Scientist: The target is a nucleotidyltransferase domain-containing protein from Thiohalorhabdus denitrificans: MVRTIASSPGQPIPERVQEVALLAAAAVREELGPGARVVWFGSWPRGQARPRSDLDLGVERDPAISPGELAKARERLEDLPTLYSVDLVDLGEAGPTLREEVEREGMAL

The starting antibody Fv, numbered sequentially along each chain, is: VH: QVQLVQSGAEVKKPGSSVKVSCKASGGSINYLSNSVSWVRQAPGQGLEWMGGIVFITGKTNYAQKFQGRVTITADESTSTAYMELSSLRSEDTAVYYCARTDIYTGVTVWGQGTTVTVSS VL: DIQMTQSPSSVSTSVGDRVTITCRASQDIMDELAWYQQKPGKAPKLLIYDADSLASGVPSRFSGSGSGTDFTLTISTLQPEDFATYYCQQDFSYPHTFGGGTKVDIK

The predicted pose of the binder on its target:
Amino acid sequence: MVRTIASSPGQPIPERVQEVALLAAAAVREELGPGARVVWFGSWPRGQARPRSDLDLGVERDPAISPGELAKARERLEDLPTLYSVDLVDLGEAGPTLREEVEREGMAL
Amino acid sequence: QVQLVQSGAEVKKPGSSVKVSCKASGGSINYLSNSVSWVRQAPGQGLEWMGGIVFITGKTNYAQKFQGRVTITADESTSTAYMELSSLRSEDTAVYYCARTDIYTGVTVWGQGTTVTVSS
Amino acid sequence: DIQMTQSPSSVSTSVGDRVTITCRASQDIMDELAWYQQKPGKAPKLLIYDADSLASGVPSRFSGSGSGTDFTLTISTLQPEDFATYYCQQDFSYPHTFGGGTKVDIK
């Protein structure tokens, strides 16, 4: 069970970076619908990020996300007016290593 | 370009409350990518962060010094943020500023300030 | 709360001089630091955000540097309009605390 950003114990992530992640998740849901589950993973939730490190987002949905829908969501994220690069991965297509990382370290958005 | 226009100067008695408004033009005050902070400056003193509201979370945060006395709200329909400070004391005499930050860029714009004078 | 220690509290200087103002955070704030300029009777004006990013319309003689706990604002060649008070502010975590300010005055 991934923790949520709102309930996470005092992670040393800048407030503005957390807010950008939430805005990015909202943008993903505008493209994929409110049923899309978005999880923040990678260096930020792990506590290993440097200033301006990429934001790594995973998304999953039932029914599965089509390649075209994923491309549109990625394009939406590229258009955000922020200096952070936001990467999007379809967790429905992820291998076990990535799924284990998300489960261990991810933060629900 | 977004401009913030604040309500006019107030003279208040100790123990009363003041509510300062901050209206955005050329953009919305409470767009999801925005936050609004309230900052005050007593005569001859530095800047003091009082609190703020973040629209993507709907959360308010207050400096501990003001917790219980300050309330920050926003009205989307009028594009206006508010700061209310209660139980006023002479030490609350200051210029009160609103500041709006674009969360994506970190760029902040400021209102012109509202002078609140607390005297008997 | 994160304390921001700004130094010097004032500096007396001349047009053309290089001015350096420092700000130290009581904990690691990464690059989450802004610099503001304030002239008497006016609202603060953003100069630098994210430690080293120049705000729109701010002259290139202003620069910011630092990460972690130690930050610097530099004015490479002071101009007459640069006499003002300068503040740092961290926005790493709430409350978003300010430094005590640095007044830059004409010598």
């Amino acid at each position: 069970m991934v923790r949520t950003i709102a309930s996470s114990p005092g992670q040393p992530i800048p407030e503005r970076v957390q807010e950008v992640a939430l805005l990015a998740a909202a943008a993903v849901r505008e493209e994929l619908g409110p049923g899309a589950r978005v999880v923040w993973f990678g260096s930020w939730p792990r506590g290993q990020a440097r200033p301006r490190s990429d934001l790594d987002l995973g998304v999953e949905r039932d029914p599965a996300i089509s390649p075209g829908e994923l491309a549109k969501a990625r394009e939406r994220l590229e258009d955000l007016p922020t200096l952070y690069s936001v990467d999007l991965v379809d967790l429905g297509e992820a291998g076990p290593t990535l799924r284990e990382e998300v489960e261990r370290e991810g933060m629900a958005l | 370009q977004v401009q913030l226009v604040q309500s006019g100067a107030e003279v208040k008695k100790p123990g009363s409350s003041v509510k300062v408004s901050c209206k955005a033009s050329g953009g919305s005050i409470n767009y999801l990518s925005n936050s609004v902070s309230w900052v005050r400056q007593a005569p001859g003193q530095g800047l003091e962060w009082m609190g703020g509201i973040v629209f993507i979370t709907g959360k308010t945060n207050y400096a501990q010094k003001f917790q219980g006395r300050v309330t920050i709200t926003a009205d989307e329909s009028t594009s206006t943020a508010y700061m209310e400070l209660s139980s006023l004391r002479s030490e609350d005499t200051a210029v009160y500023y609103c500041a709006r930050t674009d969360i994506y860029t970190g760029v902040t714009v400021w209102g012109q300030g509202t002078t609140v004078t607390v005297s008997s | 709360d994160i304390q921001m220690t700004q130094s010097p509290s004032s500096v007396s200087t001349s047009v053309g001089d290089r001015v350096t103002i420092t700000c130290r955070a009581s904990q690691d704030i990464m690059d989450e630091l802004a610099w503001y300029q304030q002239k008497p009777g006016k609202a603060p004006k953003l100069l630098i955000y994210d430690a080293d990013s120049l705000a729109s319309g701010v002259p290139s003689r202003f620069s910011g540097s630092g990460s972690g706990t130690d930050f610097t604002l530099t004015i490479s060649t002071l101009q007459p309009e640069d006499f003002a008070t300068y503040y740092c502010q961290q926005d790493f975590s709430y409350p978003h605390t300010f430094g005590g300010g640095t007044k830059v005055d004409i010598k």

Colleague: All structures and effects on binding here are computed, not measured.

Scientist: Is binding preserved, improved, or reduced following VH Leu32Lys/Val107Thr with VL Ser53Thr?

Colleague: Improved, in the prediction, so this candidate becomes the reference, the best design so far, on which new mutations are made. VL Thr53 hydrogen-bonds to target Arg52 as serine does, VH residue 32 still only grazes target Leu23, and VH residue 107 makes no stable contact either way. The contacts don't explain the gain.

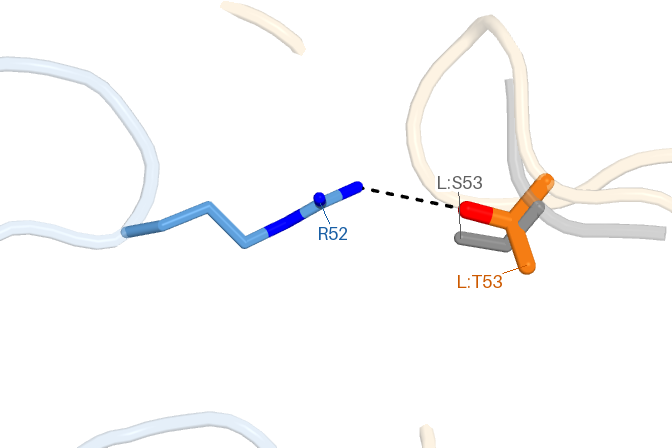
VL Ser53Thr beside target Arg52, with the old side chain gray, the new one orange and target residues blue. Here and below, any dashes link polar atoms that lie close in one sampled model; some don't hold up in repeat predictions, and the text doesn't count them.

Scientist: How would you classify the effect of VL Met30Glu/Thr53Asn on binding?

Colleague: Sharply decreased, as modelled. VL Met30 lies against target Pro14, Trp44, Arg50 and Pro51, whereas glutamate keeps only Pro14. A charge probably suits that largely nonpolar patch poorly, though VL Asn53 also loses the hydrogen bond to target Arg52.

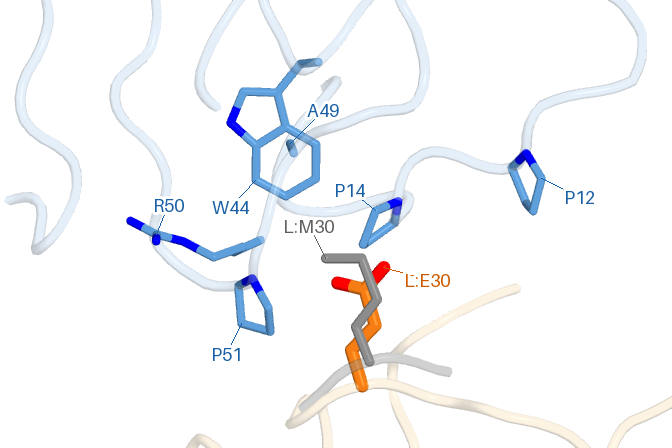
VL Met30Glu among target Pro14, Trp44, Arg50 and Pro51.

Scientist: Would VL Glu32Asp/Tyr94Phe make the binder better?

Colleague: Probably not; it looks far worse. The shorter aspartate loses the salt bridge to target Arg16, and phenylalanine lacks the hydroxyl that bonds to target Glu19. VL Asp52 and Thr53 also let go of target Arg52, so no single loss can be blamed.

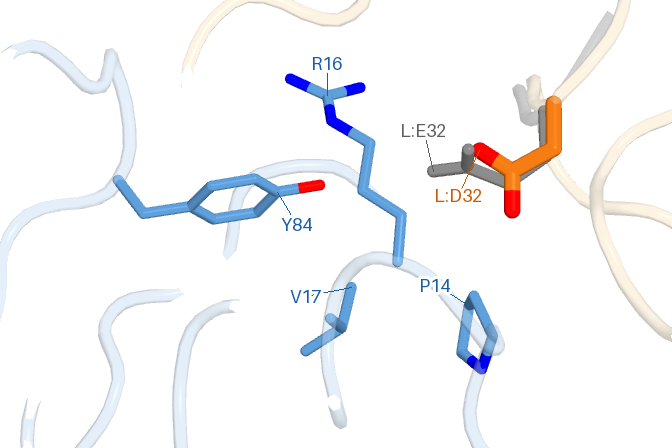
VL Glu32Asp near target Pro14 and Arg16.

Scientist: Is VH Ile103Arg with VL Phe92Asp likely to make the binder stickier?

Colleague: No, it is predicted to be much less sticky. VH Ile103 normally rests on target Glu19, Val20 and Leu23, and VL Phe92 on target Pro12 and Pro14. Charges may disrupt that packing, but this candidate can't be placed reliably, so its contacts are unknown.

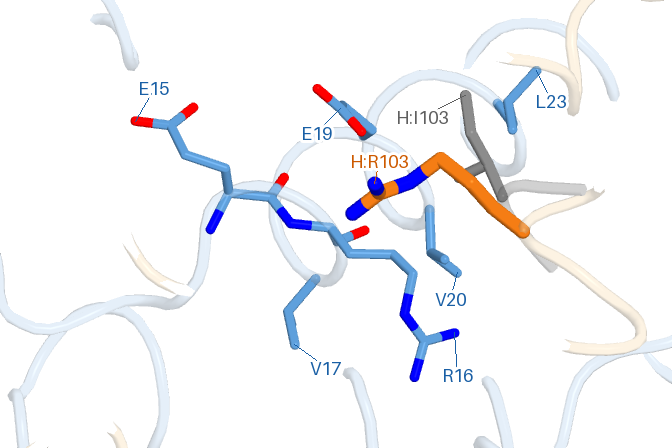
VH Ile103Arg laid onto the reference pose, with target Arg16, Glu19, Val20 and Leu23.

Scientist: What happens to binding following VH Ile103Tyr with VL Asp50Gly/Tyr94Ile?

Colleague: It is predicted to fall steeply, with no trustworthy pose. Glycine cannot replace the salt bridge from VL Asp50 to target Arg16, nor isoleucine the hydrogen bond from VL Tyr94 to target Glu19. VH Tyr103 may also crowd the target helix.

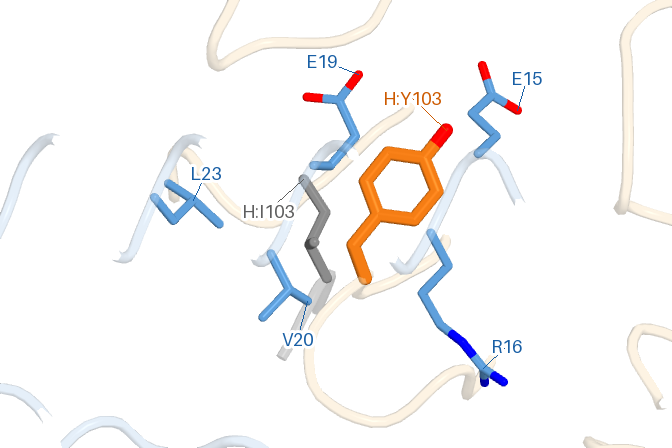
VH Ile103Tyr with target Glu19, Val20 and Leu23.

Scientist: Classify VH Ser33Val with VL Met30Val: is binding increased, decreased, or unchanged?

Colleague: Greatly decreased, by the prediction. VH residue 33 still meets target Leu23, but VL Val30 retains only target Pro51 from methionine's patch, perhaps for lack of reach. Other contacts with target Leu22 and Arg52 disappear too.

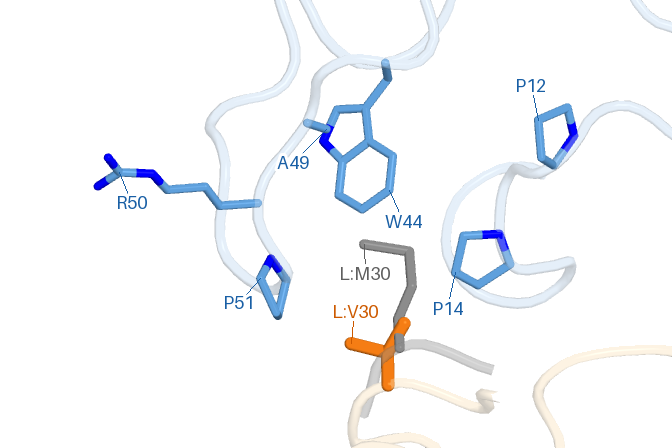
VL Met30Val with target Pro14, Trp44 and Pro51.

Scientist: Would VH Ser33Thr/Ile103Phe/Gly106Arg be an improvement?

Colleague: Probably not; it looks much worse. In the reference, VH Ser33 and Ile103 both touch target Leu23, while VH Gly106 skims target Arg16. Extra bulk and an arginine beside another arginine could both hurt, but the new pose is too uncertain to tell.

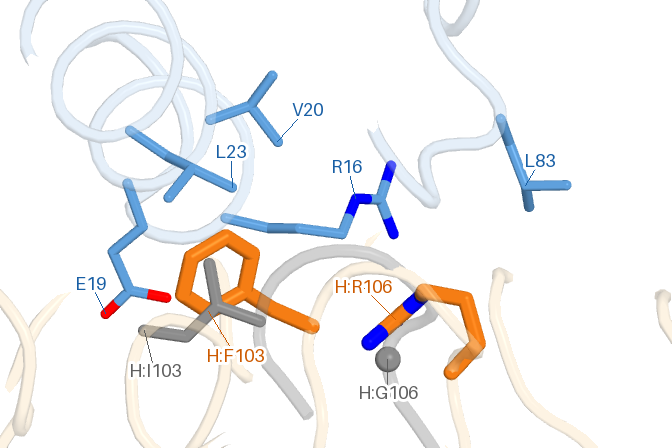
VH Ile103Phe/Gly106Arg near target Arg16, Val20 and Leu23.

Scientist: Is VH Tyr104Leu with VL Thr53Ser/Phe92Tyr likely to be stickier?

Colleague: No, predicted binding is about the same, so the reference stays. VH Leu104 keeps the backbone hydrogen bonds with target Arg16 and Thr82 and trades target Leu80 for Val20, while VH Thr105 gains a backbone bond to target Pro81. Possibly offsetting that, VL Ser53 loses the bond to target Arg52 and VL Tyr92 leaves target Pro12.

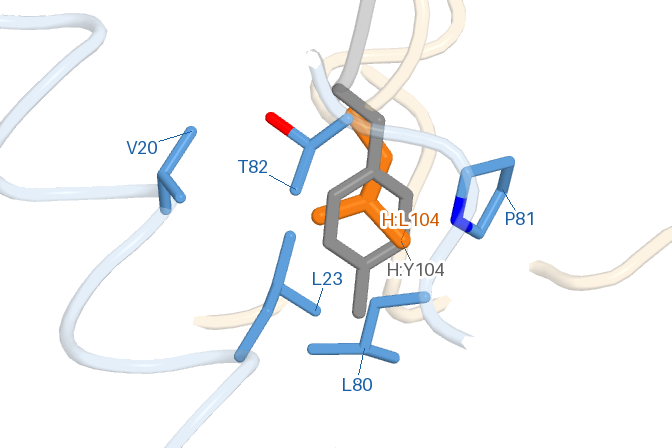
VH Tyr104Leu among target Val20, Leu23, Leu80, Pro81 and Thr82.

Scientist: Is binding preserved, improved, or reduced following VH Ser33Ile/Thr57Trp with VL Glu32His?

Colleague: Heavily reduced, as computed. VH Trp57 picks up target Leu22, but VH Ile56 loses it. VL His32 gives up the salt bridge to target Arg16, and VH Ile33 brings more bulk against target Leu23. Their effects can't be separated.

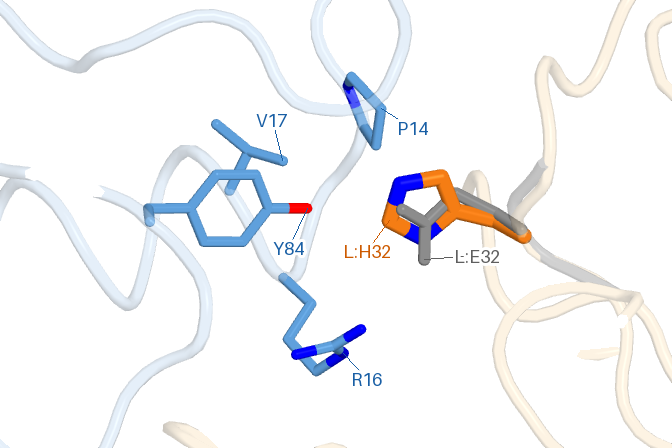
VL Glu32His beside target Pro14 and Arg16.

Scientist: How would you classify VH Tyr104Ser with VL Met30Gln/Tyr94Leu?

Colleague: As a large predicted decrease in binding, without a dependable pose. Serine is probably too small to cover target Leu23, Leu80, Pro81 and Thr82 as VH Tyr104 does. VL Gln30 is more polar than methionine, and the VL Leu94 side chain cannot hydrogen-bond to target Glu19.

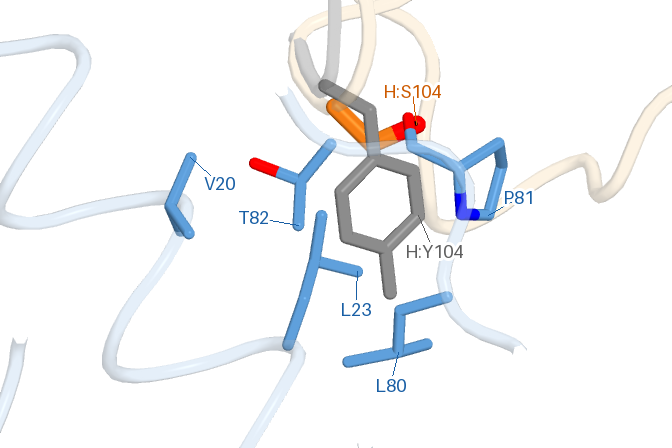
VH Tyr104Ser with target Leu23, Leu80, Pro81 and Thr82.

Scientist: Would VL Phe92Val/Tyr94Arg make the binder better?

Colleague: Probably not; it looks unchanged, and isn't kept. VL Val92 loses target Pro12 but retains Pro14 and the bond to Glu15, which runs between backbones and needs no ring. VL Arg94 forms salt bridges with target Glu15 and Glu19, apparently a workable substitute for tyrosine's contacts with those acids.

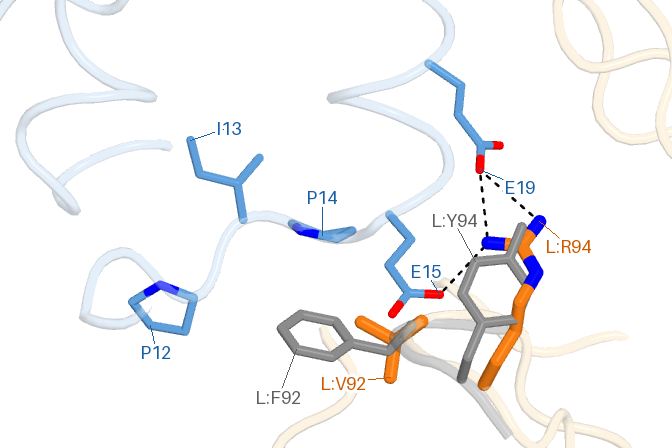
VL Phe92Val/Tyr94Arg with target Pro12, Pro14, Glu15 and Glu19.

Scientist: Is VH Ser33Tyr/Tyr104Thr with VL Asp50Glu likely to make it stickier?

Colleague: No, expect it to be far less sticky. VH Tyr33 reaches target Leu80 and Pro81, and VL Glu50 keeps the salt bridge to target Arg16. But VH Thr104 loses target Arg16, Leu23 and Leu80, and packing on target Leu22 and Val20 goes too. A new salt bridge from VH Lys32 to target Glu30 seemingly cannot compensate.

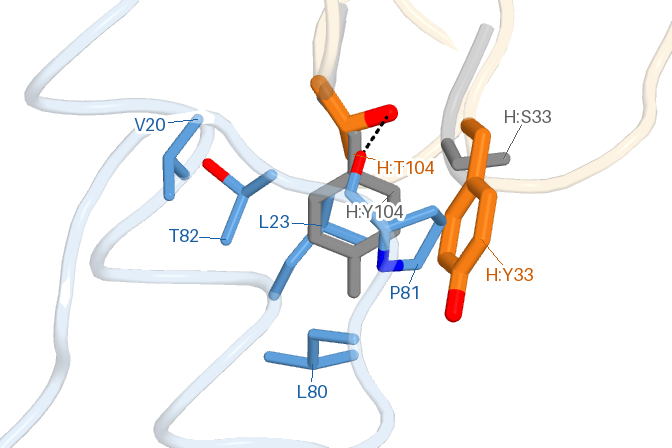
VH Ser33Tyr/Tyr104Thr near target Leu23, Leu80 and Pro81.

Scientist: How does binding fare following VH Gly106Ser with VL Phe92Tyr?

Colleague: It is preserved in the prediction, and the reference stands. The new hydroxyls both find partners: target Arg16 for serine, and the backbone of target Pro12 for tyrosine. VH Tyr104, however, loses its backbone bond with target Thr82. Added hydrogen bonds may gain little because they replace bonds to water.

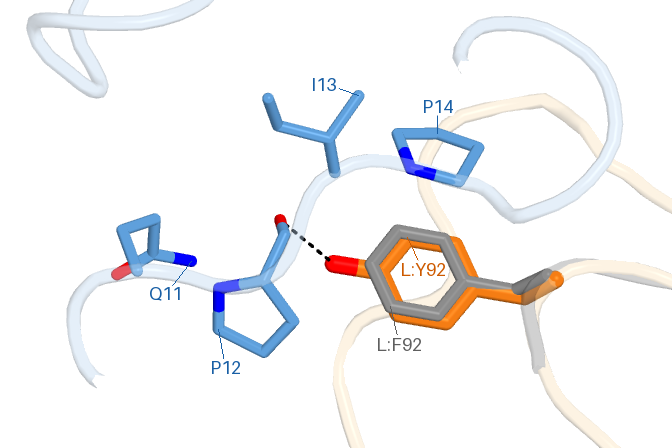
VL Phe92Tyr beside target Pro12 and Pro14.

Scientist: Classify the effect of VH Ile56Met/Ile103Arg with VL Asp31Tyr.

Colleague: Computed binding is strongly decreased. VH Arg103 pairs with target Glu19 but abandons Val20 and Leu23, and VL Tyr31 forfeits the salt bridge to target Arg52. The binder shifts, with VH Met56 leaving target Leu22 and reaching Val20 and Pro81, while VH Ser33 and Tyr104 come off target Leu23.

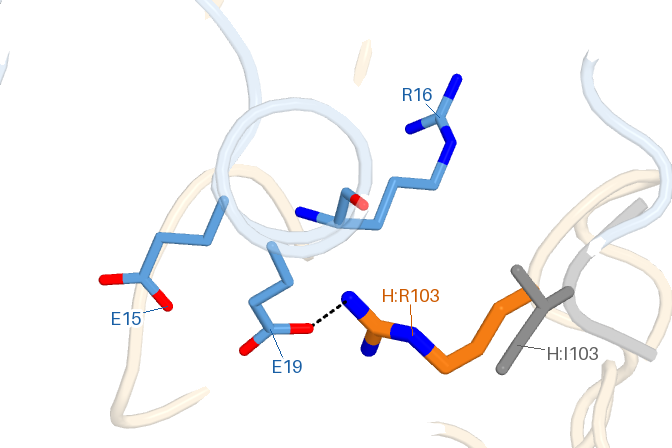
VH Ile103Arg with target Glu15, Arg16 and Glu19, the old binder laid onto the new pose.

Scientist: Would VH Tyr104Leu with VL Glu32Gln make the binder better?

Colleague: Probably, yes, and it becomes the reference. VH Leu104 again swaps target Leu80 for Val20, and VH Thr105 again bonds to the backbone of target Pro81. VL Gln32 stays on target Pro14 without the salt bridge to Arg16, so that bridge appears dispensable here. Neither mutation is tried alone, so the credit goes to the pair.

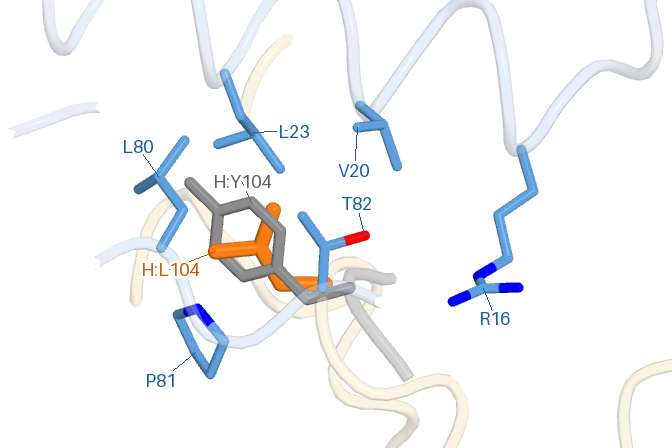
VH Tyr104Leu with target Val20, Leu23, Pro81 and Thr82.

Scientist: Is VH Ile29Leu/Asn30Val with VL His96Asn likely to make it stickier?

Colleague: Yes, it is predicted to be stickier, and is carried forward as the reference. None of these positions touches the target consistently, before or after, and VH Leu104 even loses its backbone bond with target Arg16. The contacts leave this gain unexplained.

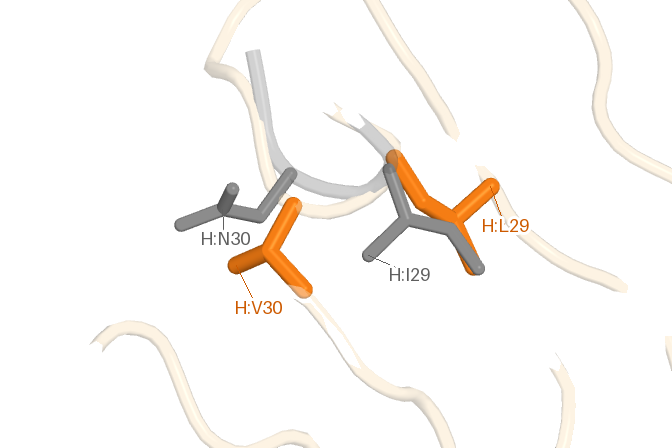
VH Ile29Leu/Asn30Val, with no target residue close enough to draw.

Scientist: Is binding preserved, improved, or reduced following VH Lys32Pro/Ser33Gly with VL Thr53Ser?

Colleague: Preserved, as modelled, so the reference remains. The salt bridge from VH Lys32 to target Glu30 goes, and both new VH residues merely brush target Leu23. VH Leu104 gains contact with target Val20, perhaps compensating, and VL Ser53 keeps the bond to target Arg52.

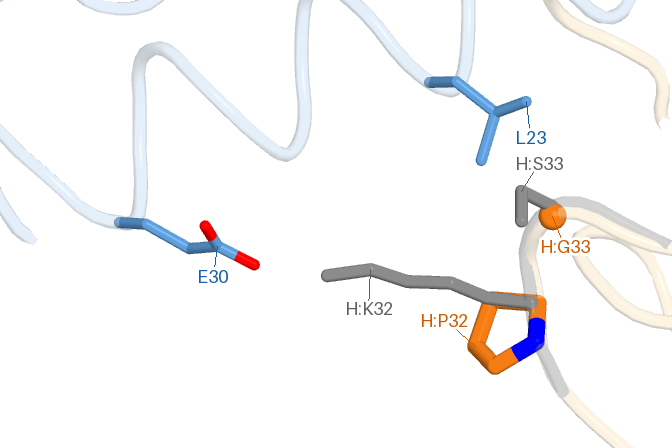
VH Lys32Pro/Ser33Gly near target Leu23 and Glu30.

Scientist: Which design is best overall?

Colleague: The one carrying VH Ile29Leu/Asn30Val/Leu32Lys/Tyr104Leu/Val107Thr and VL Glu32Gln/Ser53Thr/His96Asn. It is predicted to be far better than the start, with a confidently modelled interface: VH: QVQLVQSGAEVKKPGSSVKVSCKASGGSLVYKSNSVSWVRQAPGQGLEWMGGIVFITGKTNYAQKFQGRVTITADESTSTAYMELSSLRSEDTAVYYCARTDILTGTTVWGQGTTVTVSS VL: DIQMTQSPSSVSTSVGDRVTITCRASQDIMDQLAWYQQKPGKAPKLLIYDADTLASGVPSRFSGSGSGTDFTLTISTLQPEDFATYYCQQDFSYPNTFGGGTKVDIK

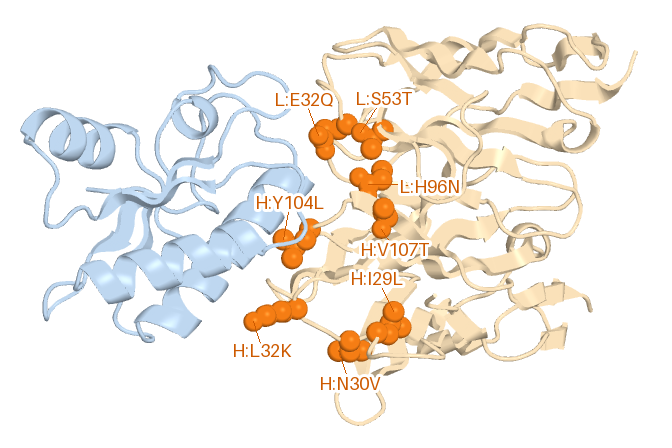
The final complex, target pale blue and binder pale orange, with side chains that differ from the start as orange spheres.

Scientist: What does this target want from a binder?

Colleague: The predictions favor aliphatic side chains around target Leu23: isoleucine at VH 56 and 103, and leucine at VH 104, where tyrosine also serves. They favor VL Met30 on the patch around target Trp44, VL Asp50 facing target Arg16, and VL Asp31, Asp52 and a hydroxyl at VL 53 around target Arg52. VL 94 seems to need a hydrogen-bond donor for target Glu19, either tyrosine or arginine. VL 92 accepts phenylalanine, tyrosine or valine against target Pro14, and VL 32 accepts glutamine or glutamate.

Because the mutations come in groups, what to avoid is an inference. The predictions disfavor aromatics or arginine at VH 103, small polar residues at VH 104, anything larger than serine at VH 33, shorter or more polar residues at VL 30, and purely nonpolar ones at VL 94.